# Changing a minibinder against a Lactococcus lipoyl-binding domain-containing protein

The target is a lipoyl-binding domain-containing protein from Lactococcus.

Target sequence: MLNEKNRFFIIENLLGDIKTTSNDNKISVLYKETRLVGCRIFLSKIVGFVHFKYKLSKGLTLSQGDYLLYIEELKILNDIFMEESGKVEAIYVEEGQFVMYGTPLVLIRVK

Starting binder, the first baseline: SKERERIVRKNIRVARRLKKLFSPLELIVAGIIFAPPFNEILKSKDPEKAFRKFEKQSKKTIRRVRAIAAAHQ

In silico complex, binder last:
Amino acid sequence: MLNEKNRFFIIENLLGDIKTTSNDNKISVLYKETRLVGCRIFLSKIVGFVHFKYKLSKGLTLSQGDYLLYIEELKILNDIFMEESGKVEAIYVEEGQFVMYGTPLVLIRVK
Amino acid sequence: SKERERIVRKNIRVARRLKKLFSPLELIVAGIIFAPPFNEILKSKDPEKAFRKFEKQSKKTIRRVRAIAAAHQ
């Protein structure tokens, strides 16, 4: 999922407004605003492997608190839930993919 | 398998050490740039060879991460 085109898109269009002074208190993920109006991005905050309980596809609408995915850090399963109601705009990871701090996971359109 | 599990644990340890090298903004860039090489190691028919290649290139990749992050400050 993180092919060269997607990497350039993220670098060019999303990173410039992502600040490290976020009030994000989550241990496993960052959830941040992007340069794309109405879009938020989930970034991994830990090193591990991404797994999906339910099929996640572009266009899927999810409510605040709905299950999104989990990150397996060694033997610990870190569940990730929707922070706001929104629509899946992009998925940057696939089942079993290794991720580390900062790796993009999912882009959510909330507006 | 035991061999696969060993490579996985090695990848995790190296990724955690790389985390210590970077500022918060640099870490986001690193998460984009370093994740594919780690995935390639795990997919390789010869993970140890792939890991040695990764290590040989790591200084250049670190410099690339820092240059990209600096450009987006």

Every structure and outcome here is a computational prediction, unconfirmed by experiment.

## Design 1: Ile12→Val and Leu27→Glu

In binder helix 1, Ile12 touches target Val47, Leu74 and Phe98; in helix 2, Leu27 meets target Tyr101. Per the model, binding after both changes moves sharply downward from the baseline. No reliable pose emerges. Placing a charge against an aromatic ring may be costly, but either change could be responsible.

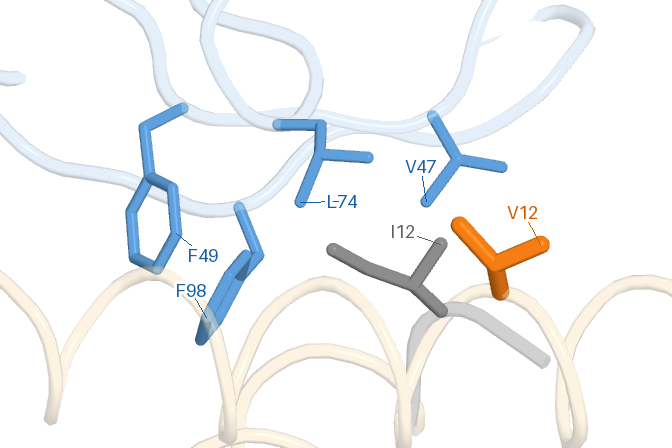
Ile12→Val, old side chain gray and new orange, with target Val47, Leu74 and Phe98 in blue. In every panel, a dashed line is a polar contact in that particular model; the description keeps to bonds found in a majority of the models.

## Design 2: Asn11→Ile and Ala15→Ser

Both helix 1 residues touch target Phe98, and Ala15 also meets target Val47. The modeled pair appears to enhance binding and joins the baseline. Binder Ile11 rests on Phe98, plausibly suiting the ring better than a polar amide does. Ser15 contacts target Val47 and Tyr101, while binder Arg16 loses its salt bridge to target Glu73.

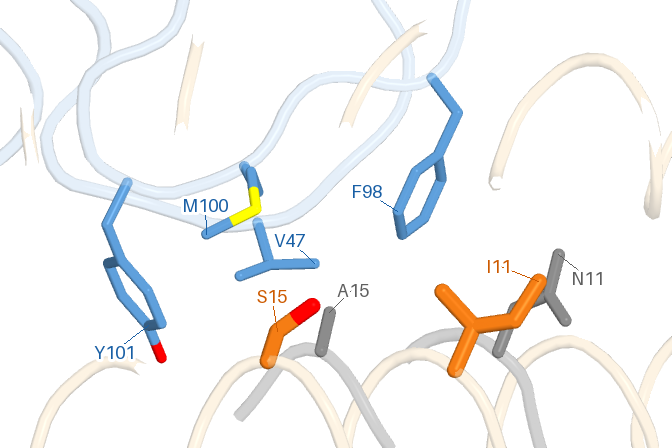
Asn11→Ile and Ala15→Ser with target Val47, Phe98 and Tyr101.

## Design 3: Leu27→Tyr and Ile32→Val

On helix 2, Leu27 touches target Tyr101, and Ile32 sits among target Arg7, Ile10, Ile11 and Pro104. Put simply, the changed binder is predicted to stick far less tightly. Tyr27 keeps its partner, but Val32 no longer reaches Ile10. Extra bulk at 27 or poorer filling at 32 could explain this.

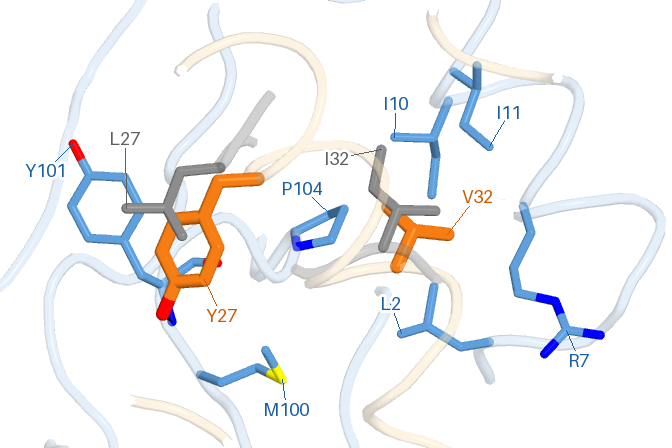
Leu27→Tyr and Ile32→Val with target Ile10, Tyr101 and Pro104.

## Design 4: Ile28→Met and Leu42→Lys

The binder changes at helix 2 residues Ile28, which touches target Leu15, Ile18 and Leu43, and Leu42, which touches target Phe49 and Phe98. What follows for predicted binding is severe impairment. Met28 meets target Pro104 instead, and Lys42 keeps only Phe49, suggesting weaker hydrophobic packing at both sites.

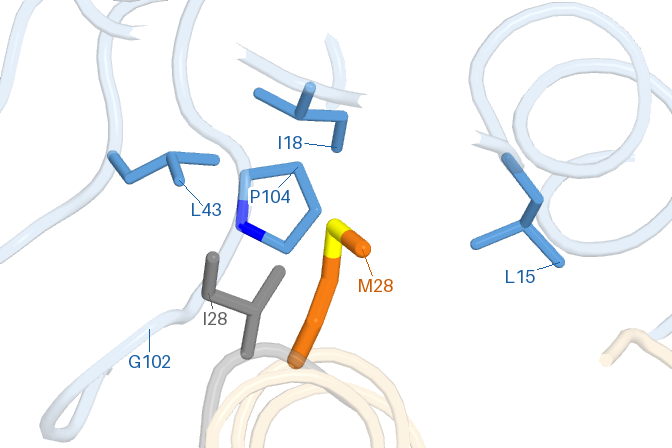
Ile28→Met with target Leu15, Ile18, Leu43 and Pro104.

## Design 5: Ser15→Phe and Leu18→Ser

In helix 1, Ser15 contacts target Val47 and Tyr101, and Leu18 contacts target Met100. With both replaced, this is likely a poorer binder than the baseline. Phe15 keeps only Tyr101, Ser18 has no stable partner, and the pose shifts, perhaps to accommodate the ring.

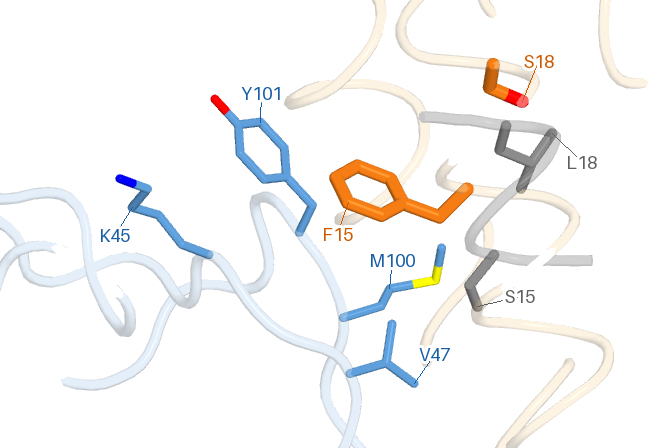
Ser15→Phe and Leu18→Ser with target Val47, Met100 and Tyr101.

## Design 6: Ser15→Phe and Ile33→Val

Binder Ser15 lies against target Val47 and Tyr101, while Ile33 in helix 2 grazes target Ile11. Modeled binding after these changes falls far below the baseline. Phe15 now meets target Met100, and Val33 makes no lasting contact. Position 15 may lack room for phenylalanine.

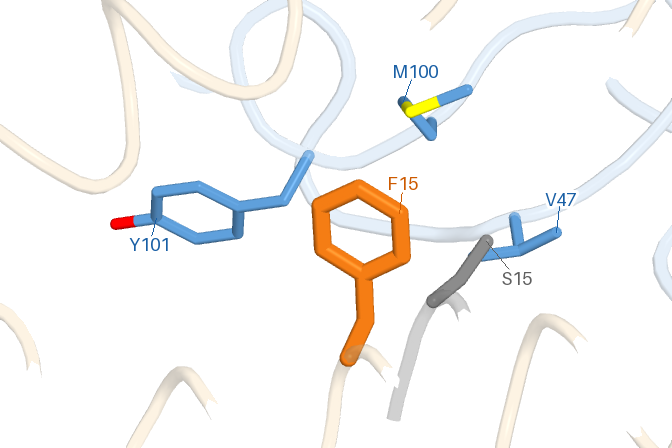
Ser15→Phe with target Val47, Met100 and Tyr101.

## Design 7: Pro37→Leu and Arg64→Glu

Neither Pro37 in helix 2 nor Arg64 in helix 3 steadily touches the target. Modeled together, the changes appear to enhance binding, and both are carried forward. The new residues also lack steady partners, so contacts do not explain the gain.

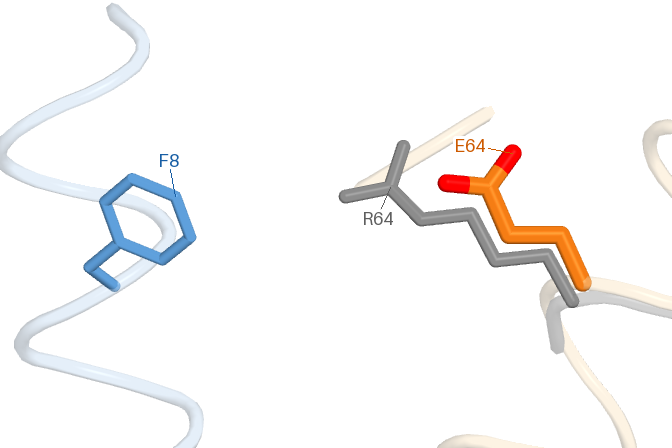
Arg64→Glu with target Phe8.

## Design 8: Arg16→Leu and Lys19→Tyr

Both helix 1 residues lean on target Tyr101 in the baseline. In short, replacing them is predicted to loosen binding greatly. Tyr19 keeps that contact, but Leu16 and binder Ser15 lose it. Long, positively charged side chains may suit this region better.

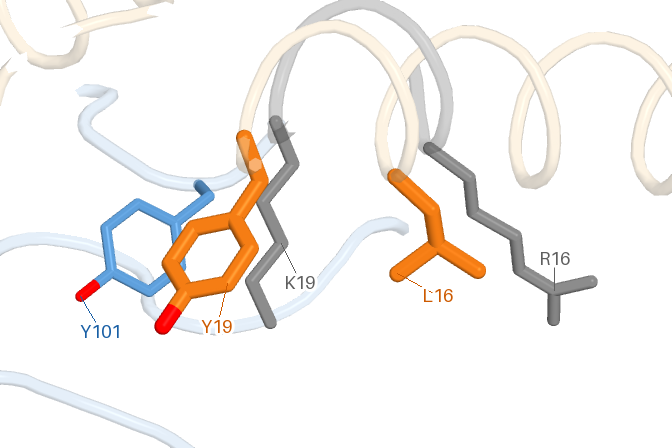
Arg16→Leu and Lys19→Tyr with target Tyr101.

## Design 9: Ala30→Ile and Gly31→Leu

Helix 2 changes at Ala30, which brushes target Met100, and Gly31, whose backbone hydrogen-bonds to target Thr103. The predicted consequence is much weaker binding, with no dependable pose. Glycine permits a close backbone approach that leucine probably blocks, although Ile30 may contribute.

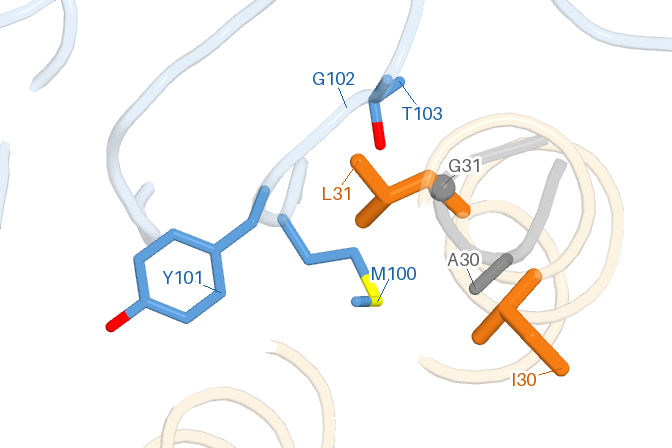
Ala30→Ile and Gly31→Leu, laid onto the earlier pose, with target Met100 and Thr103.

## Design 10: Ile12→Tyr and Leu42→Lys

Binder Ile12 touches target Val47 and Leu74, and Leu42 touches target Phe49 and Phe98. These changes likely give a far poorer binder than the baseline. Tyr12 loses Leu74, and Lys42 again loses Phe98. A hydrogen bond from Lys42 to the backbone of target Gly96 apparently cannot repay the lost packing.

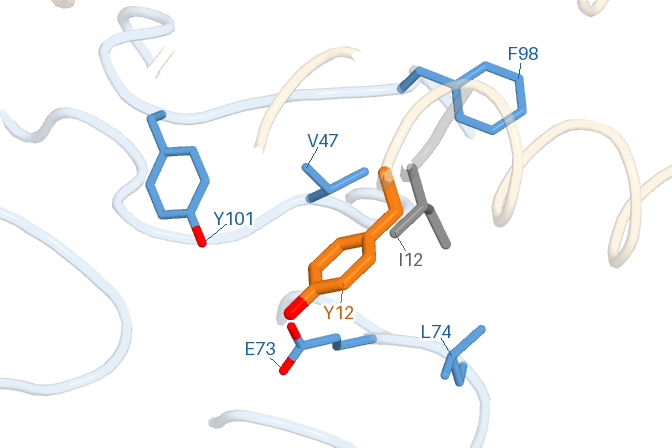
Ile12→Tyr with target Val47, Leu74 and Phe98.

## Design 11: Ser15→Gly and Gly31→Ser

Binder Ser15 meets target Val47 and Tyr101, while Gly31 hydrogen-bonds to target Thr103. According to the model, binding drops steeply after these changes. Gly15 only skims Val47, and Ser31 presses on target Met100 and Thr103 without that bond. Even a small side chain may crowd position 31.

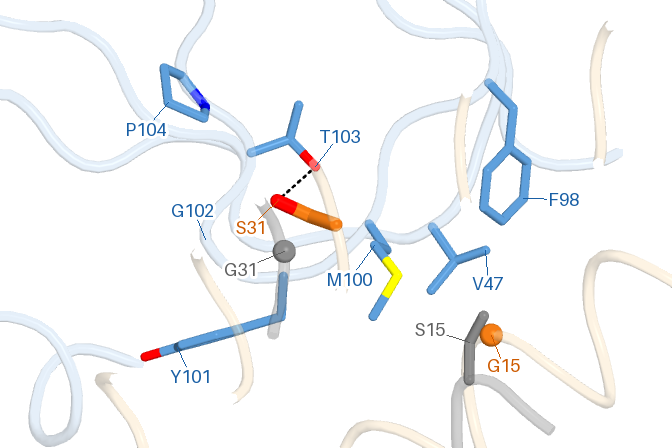
Ser15→Gly and Gly31→Ser with target Val47, Met100 and Thr103.

## Design 12: Leu27→Ala

Binder Leu27 rests on target Tyr101. Modeled alone, alanine here appears to enhance binding and enters the baseline. Ala27 still touches Tyr101. Binder Arg16 regains its salt bridge to target Glu73, Ile28 reaches target Gly102, and Ser15 trades target Tyr101 for Met100. The smaller side chain probably lets both helices settle more snugly.

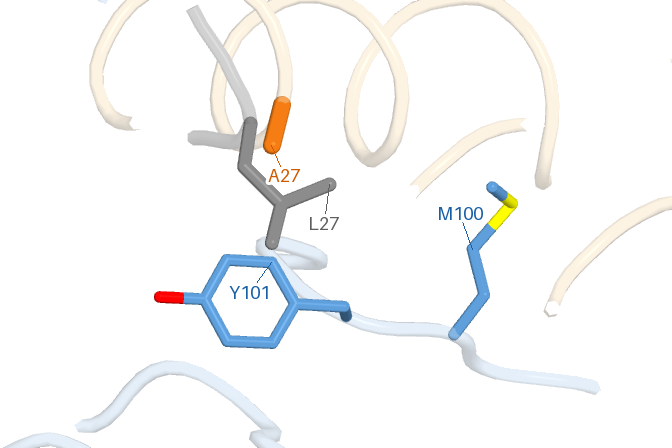
Leu27→Ala with target Met100 and Tyr101.

## Design 13: Ile33→Val

Binder Ile33 now grazes target Arg7. Simply put, the valine version is predicted to stick about as before, and the baseline stands. Val33 has no steady contact. This tolerance points to Phe15 as the likelier problem in design 6.

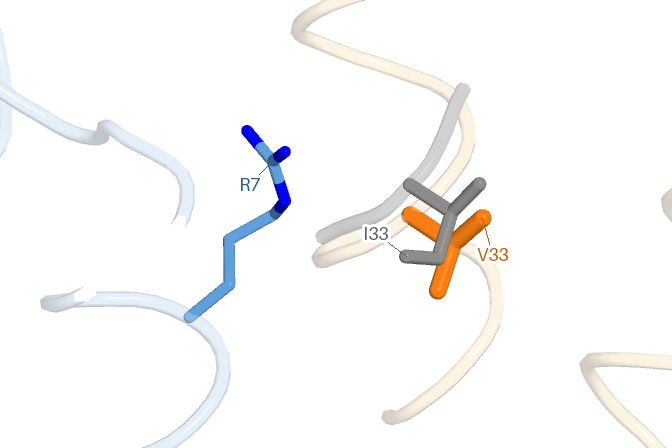
Ile33→Val with target Arg7.

## Design 14: Ile28→Phe and His72→Arg

The binder changes at Ile28, against target Leu43 and Gly102, and at His72 in helix 3, against target Ile11 and Glu12. What follows is impaired binding in the model. Yet Phe28 adds target Leu15, Ile18, Leu30 and Tyr101, and Arg72 forms a salt bridge with Glu12. These added contacts leave the decline unexplained.

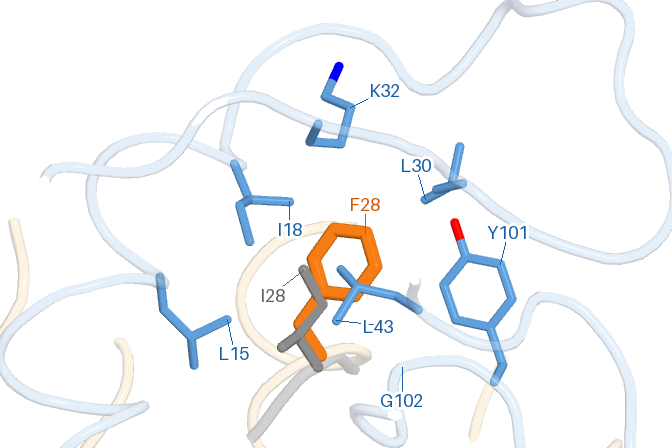
Ile28→Phe with target Leu15, Ile18, Leu30 and Leu43.

## Design 15: Ile33→Gln and Asn39→Leu

In helix 2, Ile33 brushes target Arg7, while Asn39 touches target Phe98 and hydrogen-bonds to its backbone. The changed binder is likely on par with the baseline, which stays. Gln33 remains peripheral, and Leu39 touches Phe98 without the bond. New helix 1 contacts with target Leu74 may offset the loss.

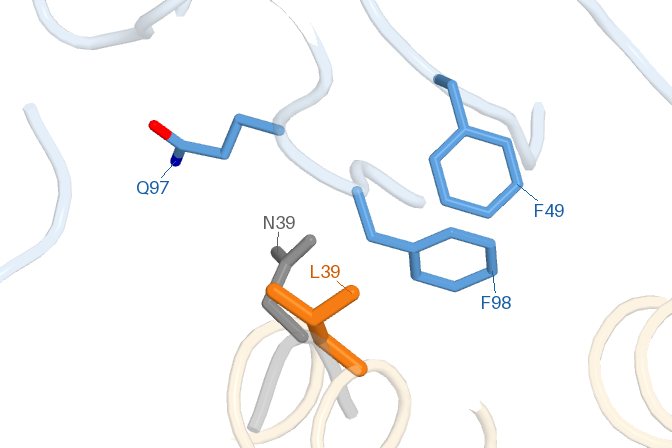
Asn39→Leu with target Phe49, Gln97 and Phe98.

## Design 16: Lys19→Leu and Ala35→Gly

Binder Lys19 meets target Tyr101, and Ala35 in helix 2 nestles against target Met100 and Thr103. Computed binding after these changes moves far downward. Leu19 retains its partner, but Gly35 makes only glancing contact. Losing alanine's methyl group may weaken both packing and helix, though the lost charge at 19 could also matter.

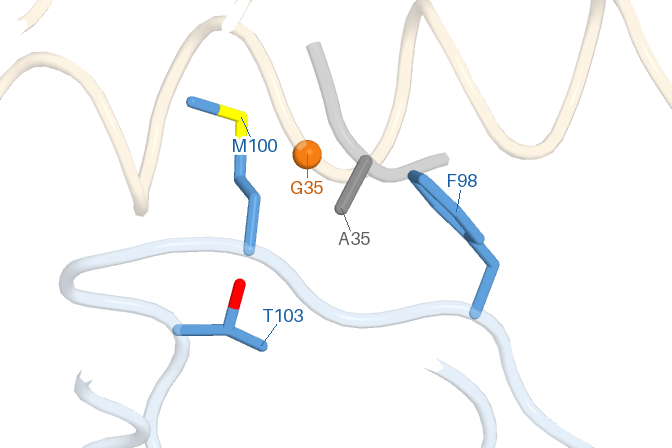
Ala35→Gly with target Phe98, Met100 and Thr103.

## Design 17: Ile12→Val and Ile32→Tyr

Binder Ile12 contacts target Val47 and Leu74; Ile32 contacts target Arg7, Ile10, Ile11 and Pro104. The modeled pair appears to impair binding greatly. Val12 keeps its partners and adds target Phe98, while Tyr32 exchanges target Ile11 for Leu2. The ring may fit poorly, but Val12, also present in design 1, remains suspect.

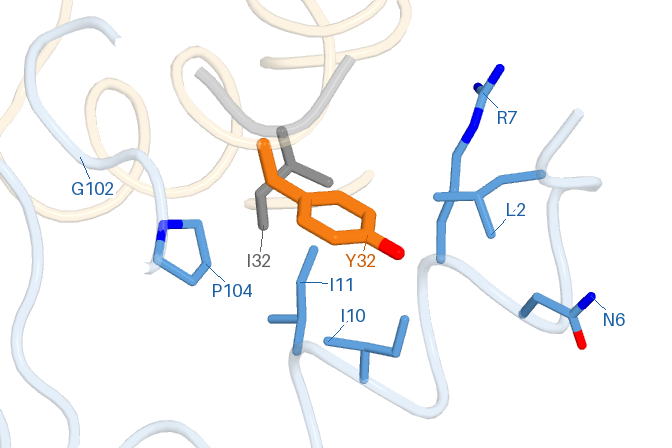
Ile32→Tyr with target Leu2, Arg7, Ile10 and Ile11.

## Design 18: Ala30→Gly and His72→Asn

Binder Ala30 skims target Met100, and His72 lies against target Ile11 and Glu12. In plain terms, the changed binder is expected to hold about as tightly, so the baseline remains. Gly30 still skims Met100, and Asn72 only brushes the target, suggesting that neither original side chain is essential.

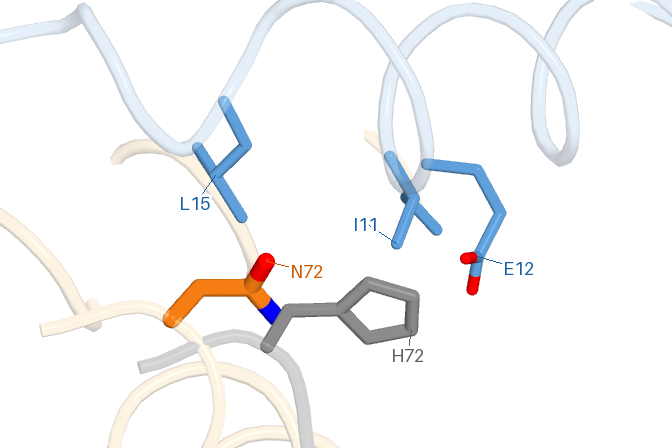
His72→Asn with target Ile11, Glu12 and Leu15.

## The final binder and what the target wants

Design 12 is the best overall, with far better predicted binding than the start. It carries Asn11→Ile, Ala15→Ser, Leu27→Ala, Pro37→Leu and Arg64→Glu.

Final sequence: SKERERIVRKIIRVSRRLKKLFSPLEAIVAGIIFAPLFNEILKSKDPEKAFRKFEKQSKKTIREVRAIAAAHQ

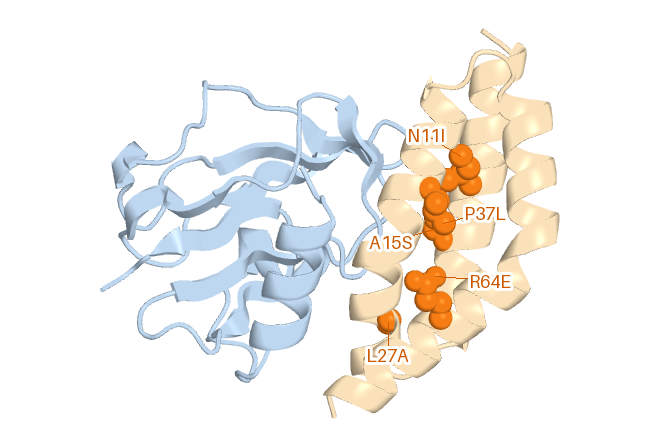
The final complex, target pale blue and binder pale orange, with changed side chains as orange spheres.

The predictions favor aliphatic binder residues against the target's hydrophobic patches: Ile11 and Leu42 on target Phe98, Ile12 on Val47 and Leu74, Ile28 on Leu43, and Ile32 on Ile10, Ile11 and Pro104. Along target Met100 to Thr103, they favor small binder residues: Ser15, Ala27, Ala35 and Gly31 with its backbone hydrogen bond. Binder Arg16 and Lys19 supply long, charged side chains for target Glu73 and Tyr101. Of the retained changes, only Leu27→Ala shows its benefit in isolation.

Binder positions 33 and 39 appear more forgiving. On the evidence of paired changes, the predictions discourage bulk at 15, 27 and 31, glycine at 35, lysine at 42, and replacing isoleucine at 12, 28 or 32.